The target is a hemerythrin-like domain-containing protein from a Rhodospirillaceae bacterium.

Target sequence: MASKIGFVEWQDSFELGYQPLDDSRRFLVESLNDLSRALGDGDYSEGGRLSLRFINAARRHFAREEDILEVIEFPGREDHKAHHGKLITIAKNLEKLCQDHPDPEDVNRGFLELMNMLLDDVIQGDQDFRDYLPRD

Starting binder sequence: SNPARVYFEAPGVRVTLLLAAFGKGITEELYKEIEELVRLAEEVKKNPDDEELQRRLAELAERVKAKYGVKIEVDFEDEEEQQ

Predicted complex (target, then binder):
Amino acid sequence: MASKIGFVEWQDSFELGYQPLDDSRRFLVESLNDLSRALGDGDYSEGGRLSLRFINAARRHFAREEDILEVIEFPGREDHKAHHGKLITIAKNLEKLCQDHPDPEDVNRGFLELMNMLLDDVIQGDQDFRDYLPRD
Amino acid sequence: SNPARVYFEAPGVRVTLLLAAFGKGITEELYKEIEELVRLAEEVKKNPDDEELQRRLAELAERVKAKYGVKIEVDFEDEEEQQ
């Protein structure tokens, strides 16, 4: 059976209108889709590598975002930080599932959890602070 | 907020979900239904004159839309166009 792991289509409606954050948010979606392709191909060695790449990119993005949220005094900053930590934990679990006798069902479930969290946190949740961001 | 677009592929087939603005993402239950949609769409592509298969695909898509509150698009493409 061909791969059925999902892909996220970047949409203009996702954009916050603040390019430094939107560039890294787009990169995270692209990284997720690259990971999805590798997992769908059953290439779990590559899946593990791309999971780590996603984790590192996500950490850099979250550090930048959290600094900005502090500067602009966004009231929901602590809730966003908590969601960021949860996403990193989910991604680390997926990296681990790609090691040592990967079970495709467990890997797919782990990927689905990561995709859902990225959509909830990075795509939908970031809209909560859009109005606090600097205008260009 | 606008619905997210998530898609699932097989050779010559793409199933796209439009998740509602307040959607919870894709649950394991929904994911299993999407797997069946993709499988059935593959069978429709392989058997384009089989009206029963087409009816079954349409019925499954409608049940999934109704049960999960999502919009579903099924597209048949040449494999060259699926990058």

All structures and binding effects here are model predictions, so experiments might show something different.

## Mutant 1

True or false: Val38→Tyr + Glu42→Val would cost the starting binder some predicted binding.

Prediction: True, much of it is lost. In the binder's first helix, Val38 makes no lasting target contact and Glu42 only grazes the target's Ala2. Neither replacement engages the target, so the contacts leave this drop unexplained.

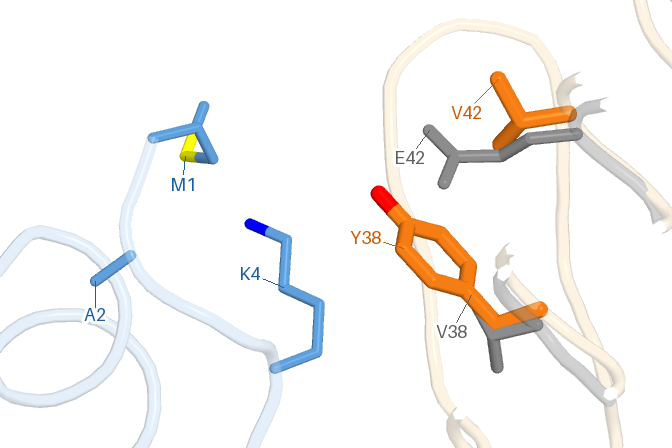
Val38→Tyr + Glu42→Val near the target's Met1, Ala2 and Lys4, with old side chains gray, new ones orange and target residues blue. Each close-up shows one of several predicted models, with close polar atoms joined by dashes; only those that persist from model to model count as bonds in the text.

## Mutant 2

Is Glu28→Ser + Tyr31→Phe + Glu42→Asp predicted to gain affinity?

Prediction: No, it reduces affinity. Within the same helix, Ser28 is too short and uncharged to keep Glu28's salt bridge to the target's Arg109, a possible cause. Phe31 retains Tyr31's contact with target Leu112 and adds Ile5, while Asp42 has no partner.

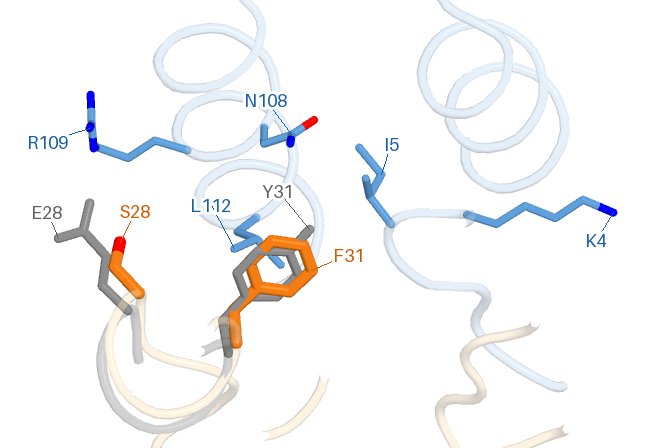
Tyr31→Phe + Glu28→Ser beside the target's Ile5, Arg109 and Leu112.

## Mutant 3

I'm considering ordering Val6→Arg + Ile26→Val + Glu28→Phe. Should I expect better or worse binding than the best design so far?

Prediction: Worse; binding drops. On the binder's first strand, Arg6 still meets the target's Met115 and adds Leu119 and a salt bridge to Asp120. Val26, in a loop, preserves Ile26's contacts, and Phe28 trades the salt bridge for packing against target Glu105 and Arg109. However, binder Arg5 loses its backbone hydrogen bond to target Glu9, suggesting disturbed strand pairing.

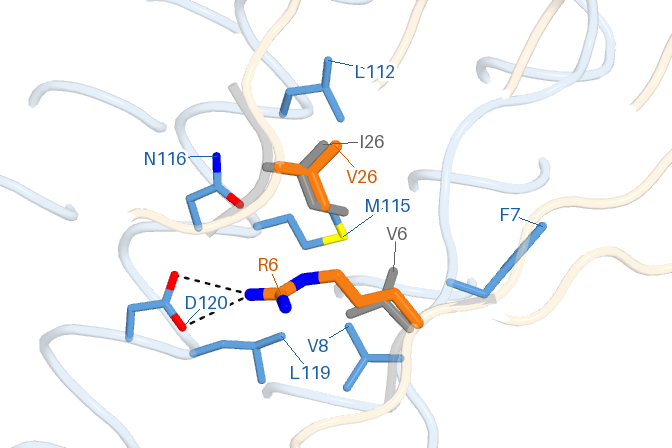
Val6→Arg + Ile26→Val among the target's Leu112, Met115, Leu119 and Asp120.

## Mutant 4

Going by predicted binding, would I regret ordering Tyr7→Ile + Ile26→His + Glu42→Met?

Prediction: Probably; binding gets far worse, and no reliable binding mode emerges. Tyr7 had lain against the target's Phe7 and Glu9, and Ile26 against its Leu112 and Met115. Removing an aromatic ring while making a hydrophobic contact polar may undermine both sites.

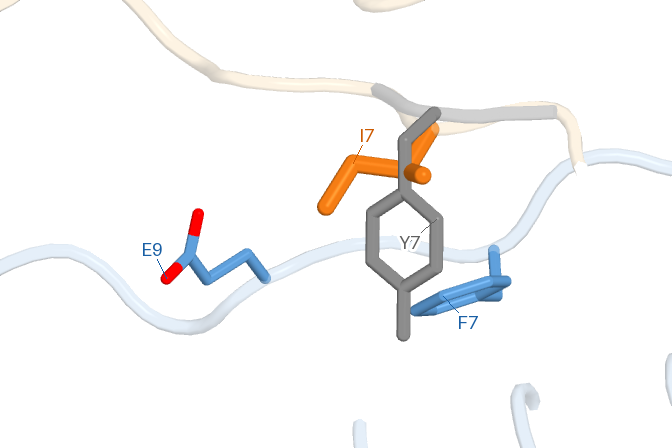
Tyr7→Ile beside the target's Phe7 and Glu9.

## Mutant 5

Could Pro11→Gly + Ile26→Gln + Glu28→Pro boost modelled affinity?

Prediction: No, it likely reduces binding sharply. Gln26 keeps the backbone hydrogen bond to the target's Asn116 but gives up Leu112 and Met115, which presumably prefer a nonpolar partner. Pro28 loses target Arg109, and loop position 11 stays clear of the target.

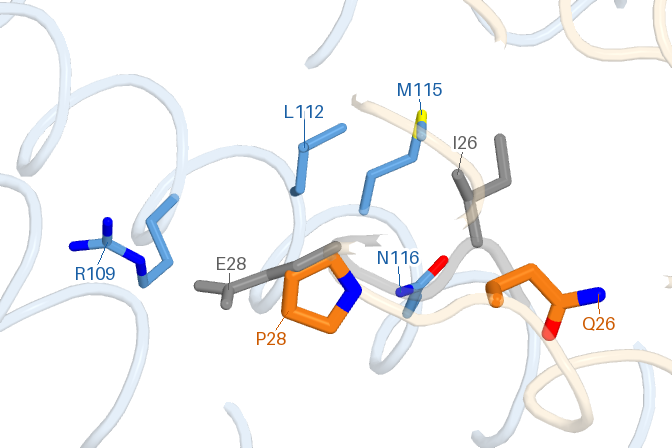
Ile26→Gln + Glu28→Pro facing the target's Arg109, Leu112, Met115 and Asn116.

## Mutant 6

True or false: Phe8→Pro + Ile26→Gln + Lys32→Arg would weaken predicted binding.

Prediction: True, severely, and the binder's placement becomes uncertain. Phe8 had covered the target's Ile5 and Gly6; proline lacks both its aromatic ring and a backbone NH for strand pairing. Ile26's hydrophobic side chain is also gone, whereas helical Lys32 had only brushed target Glu105.

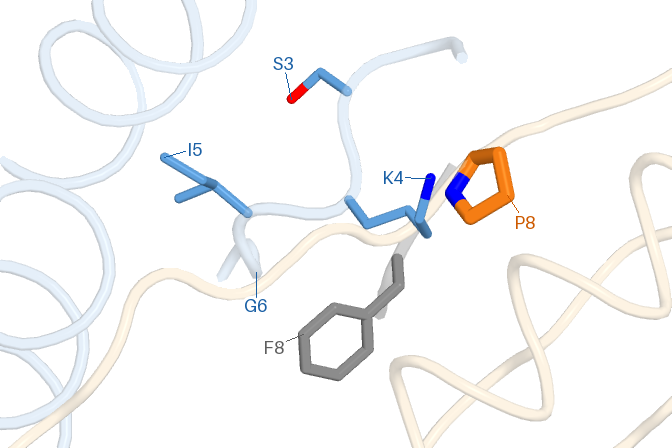
Phe8→Pro, overlaid on the earlier design's pose, near the target's Ile5 and Gly6.

## Mutant 7

Is Pro3→Ser + Ala20→Pro expected to raise affinity?

Prediction: Yes, affinity improves, and both loop swaps enter the best design so far. Ser3 keeps Pro3's backbone hydrogen bond to the target's Gln11, and position 20 remains out of contact. Binder Tyr31 gains target Lys4 while binder Tyr7 loses target Glu9. These shifts hardly explain the gain, though Pro20 might stiffen its loop.

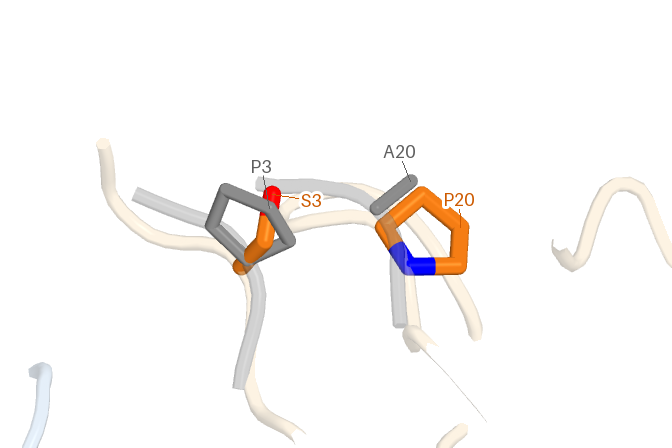
Pro3→Ser + Ala20→Pro, with no target residue close enough to draw.

## Mutant 8

Before I order Ala4→Ser + Ala21→Val + Ile26→His, is it predicted to bind better or worse than the best design so far?

Prediction: Far worse, with no dependable docking position. Ala4, on the first strand, had rested against the target's Phe14, and loop residue Ala21 had skimmed its Gln124. A polar residue at 26 is again a suspect, though not tested alone.

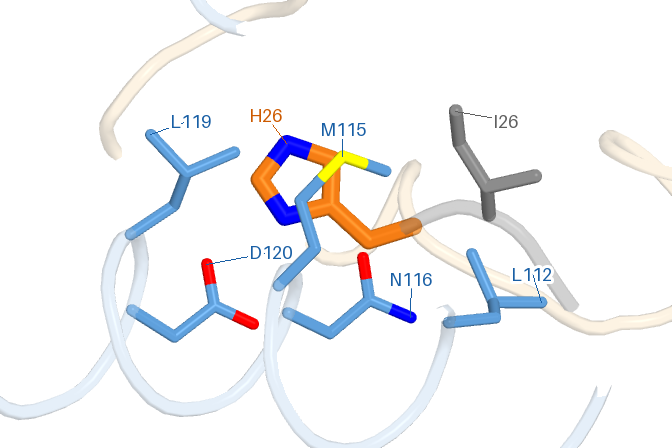
Ile26→His facing the target's Leu112, Met115 and Asn116.

## Mutant 9

Is Glu9→Pro + Lys24→Arg + Asp75→Thr an order I'd regret, judging by modelled binding?

Prediction: No, it improves binding, and all three swaps carry forward. Glu9 was by now only grazing the target's Lys4 and Phe7; Pro9 sits against both, perhaps steadying the end of the first strand. Along that strand, Val6 gains target Gly6 and Tyr7 regains target Glu9. Arg24, in a loop, just brushes target Asn116, and position 75, on the third strand, remains out of contact.

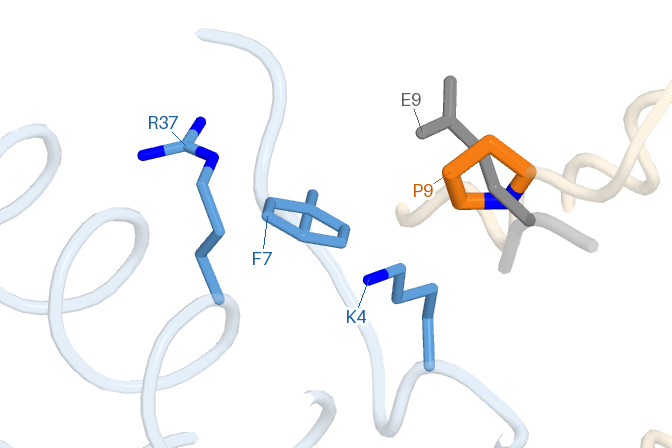
Glu9→Pro near the target's Lys4, Phe7 and Arg37.

## Mutant 10

Could Tyr7→Lys + Ile26→Asn + Glu28→Gln strengthen predicted binding?

Prediction: No, binding likely falls steeply. Lys7 keeps the backbone pairing and forms a salt bridge with the target's Glu9, but its side chain leaves target Phe7. Asn26 loses Ile26's contacts, and Gln28 exchanges the salt bridge with target Arg109 for a hydrogen bond to its backbone. The new polar bonds apparently cannot replace the lost packing.

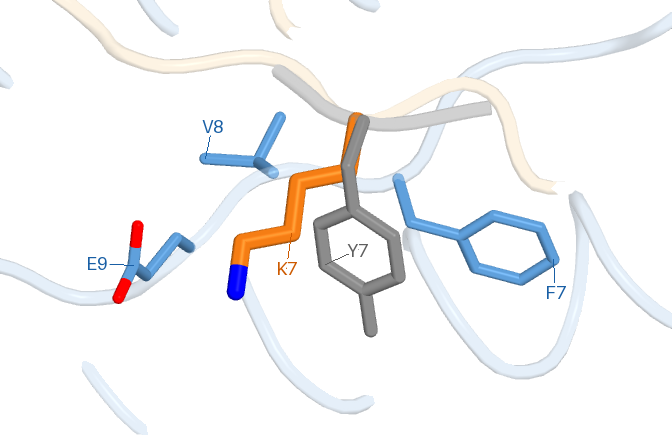
Tyr7→Lys beside the target's Phe7, Val8 and Glu9.

## Mutant 11

True or false: Arg5→Phe + Val6→Ile + Leu19→Lys would lower computed affinity.

Prediction: True, by a wide margin. Phe5 keeps the backbone pairing with the target's Glu9 but loses Arg5's salt bridge to it and the hydrogen bond to Gln11. Ile6 adds target Leu119, and Lys19, on the second strand, pairs with target Asp120. Binder Ser3 and Ala4 also lose contacts, so the start of the strand may be loosening.

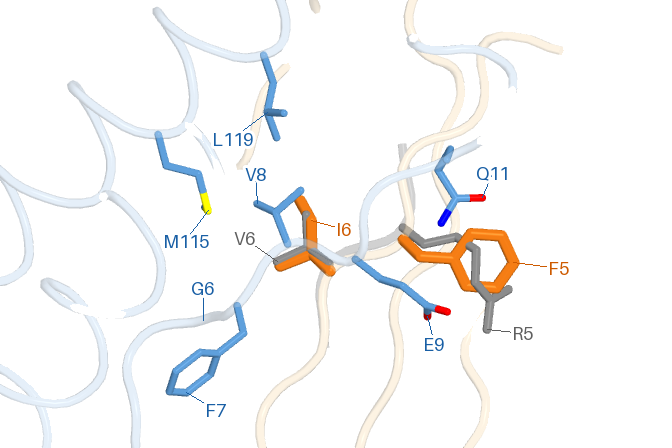
Arg5→Phe + Val6→Ile near the target's Glu9, Gln11, Met115 and Leu119.

## Mutant 12

Does Gly25→Arg + Glu35→Gln bring a predicted gain in affinity?

Prediction: No, affinity is about the same. Loop residue Gly25 only skimmed the target's Asn116; Arg25 lies against it and forms a salt bridge with Asp120. Helical Gln35 hydrogen-bonds to the backbone of target Lys4, while binder Ala4 loses target Leu119, possibly offsetting these additions.

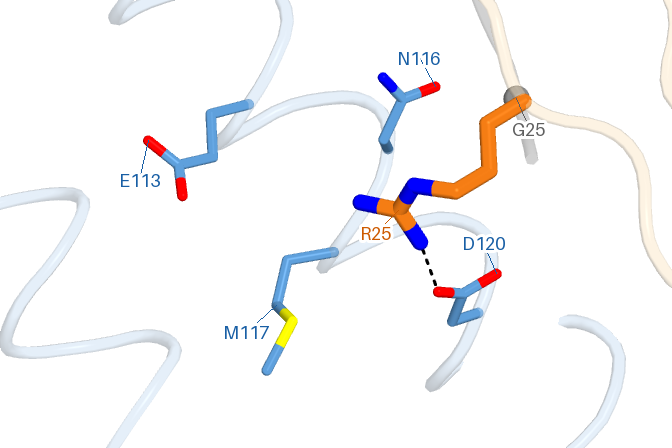
Gly25→Arg beside the target's Asn116 and Asp120.

## Mutant 13

If I order Gly25→Arg + Lys32→Arg + Ile34→Val, should I expect better or worse binding than the best design so far?

Prediction: Neither, it's about the same. Arg25 again reaches the target's Asn116 and Asp120, but binder Ala4 loses target Leu119 and binder Ile26 loses target Met115. In the helix, Arg32 just grazes target Glu105 and Val34 makes no contact. The salt bridge may come at the expense of nearby packing.

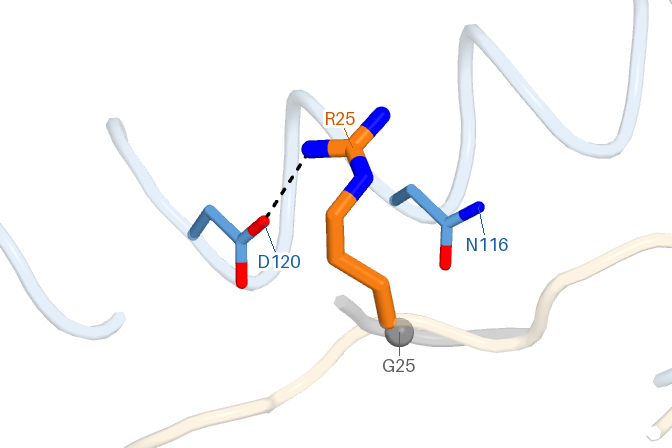
Gly25→Arg with the target's Asn116 and Asp120.

## Mutant 14

Would predicted binding make me regret ordering Glu35→Gln + Lys45→Gln + Val64→Ile?

Prediction: Not really; binding is essentially unchanged. Where Glu35 brushed the target's Ser3, Gln35 hydrogen-bonds to it and to the Lys4 backbone. Such bonds may be worth little because they replace bonds to water. Helical positions 45 and 64 stay off the interface.

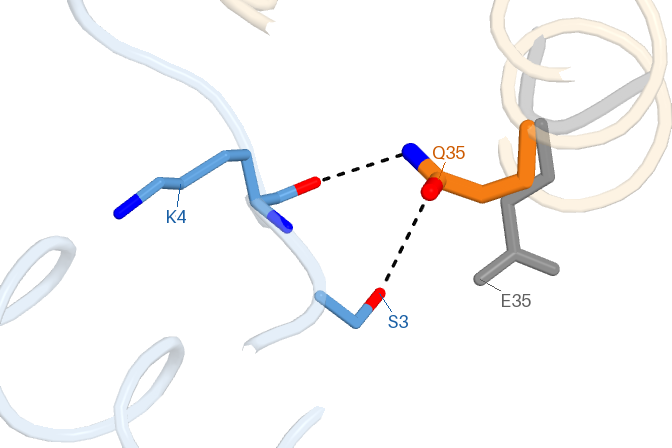
Glu35→Gln beside the target's Ser3 and Lys4.

## Mutant 15

Could Ala4→Tyr + Tyr7→Met + Gly25→Gln boost computed affinity?

Prediction: No, it likely reduces binding greatly. Tyr4 and Met7 keep their predecessors' partners, and Gln25 settles against the target's Asn116. Yet binder Arg5 loses its hydrogen bond to target Gln11, Ile26 loses target Met115, and Tyr31 loses target Ile5. Bulk at 4 or the missing ring at 7 may unseat the binder.

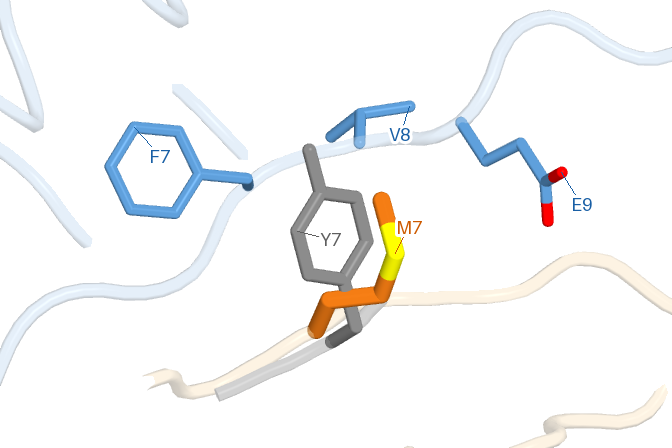
Tyr7→Met beside the target's Phe7, Val8 and Glu9.

## Mutant 16

True or false: Asn2→Leu + Tyr7→Trp + Glu28→Trp would cost the binder some predicted binding.

Prediction: False; it gains binding and becomes the best design so far. Near the N-terminus, Asn2 only grazed the target's Ile123, whereas Leu2 packs against it and Ser13. Trp7 lets go of target Glu9 but keeps the backbone pairing and a ring against target Phe7. Trp28 gives up the salt bridge, escapes the like charge of target Glu105, and spreads across Glu105, Asn108 and Arg109. Broader packing plausibly helps, though no single swap can be credited.

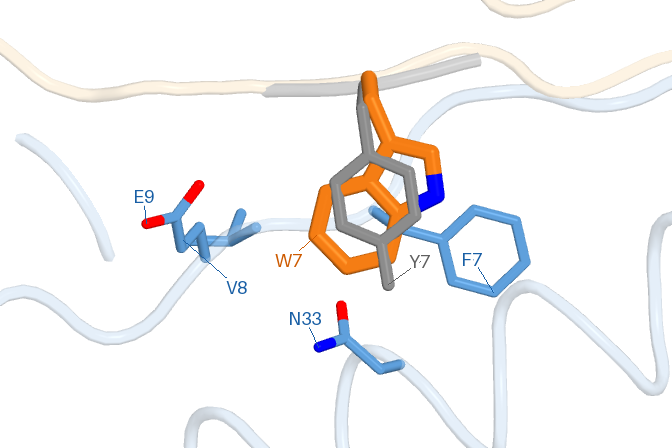
Tyr7→Trp beside the target's Phe7, Val8 and Glu9.

## Mutant 17

Is Phe8→Met + Ala21→Gly + Tyr31→Trp modelled as a gain in affinity?

Prediction: No, it reduces affinity. Trp31 adds the target's Gly6 and Met115 to Tyr31's partners, but Met8 abandons target Ile5 and Gly6 for Lys4. Gly21 makes no contact. Binder Val38 and Glu42 pick up target Lys4, while binder Ser3, Val6 and Pro9 lose contacts, suggesting a less snug strand.

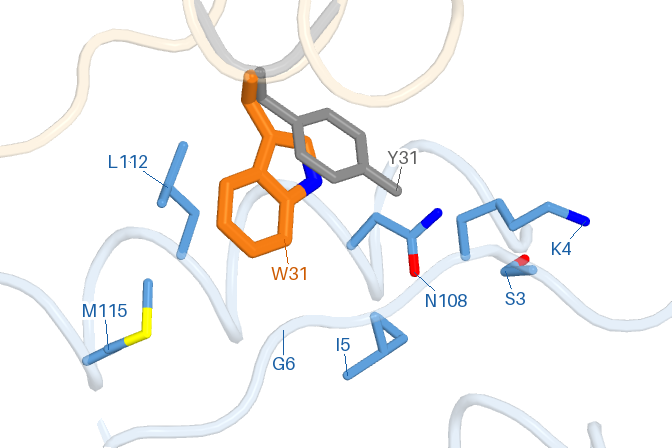
Tyr31→Trp among the target's Ile5, Gly6, Leu112 and Met115.

## What the target wants

The overall best is mutant 16, predicted to bind far better than the start. It carries Asn2→Leu + Pro3→Ser + Tyr7→Trp + Glu9→Pro + Ala20→Pro + Lys24→Arg + Glu28→Trp + Asp75→Thr.

Final binder sequence: SLSARVWFPAPGVRVTLLLPAFGRGITWELYKEIEELVRLAEEVKKNPDDEELQRRLAELAERVKAKYGVKIEVTFEDEEEQQ

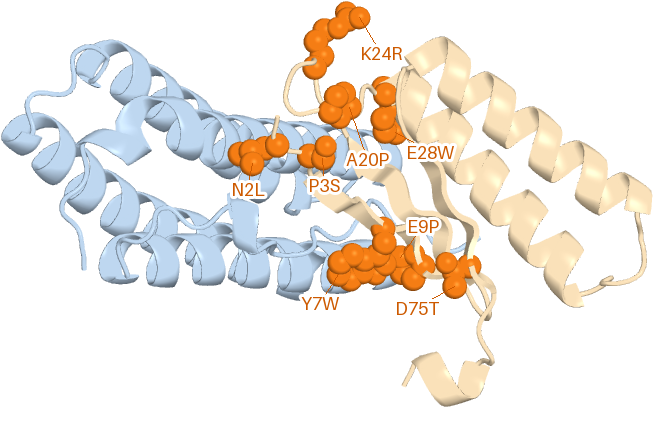
The whole final complex, with the target pale blue, the binder pale orange and side chains that differ from the start as orange spheres.

Because swaps always came in groups, the preferences at individual positions are inferences. The predictions favor a first binder strand whose backbone pairs with the target's Phe7 and Glu9. Along it, they favor small Ala4 against target Leu119, Arg5 for the salt bridge to target Glu9, compact Val6 against target Met115, aromatic rings at 7 and 8, and proline at 9. Just before it, Leu2 offers a nonpolar partner to target Ile123.

Against the target's helix, they favor hydrophobic Ile26 on Leu112 and Met115, a broad tryptophan at 28 across Glu105, Asn108 and Arg109, and Tyr31 between Ile5 and Leu112.

They disfavor polar residues at 26, nonaromatic residues at 7 or 8, and the loss of Arg5. Added salt bridges to target Asp120 and hydrogen bonds to target Ser3 or Lys4 never accompany a predicted gain.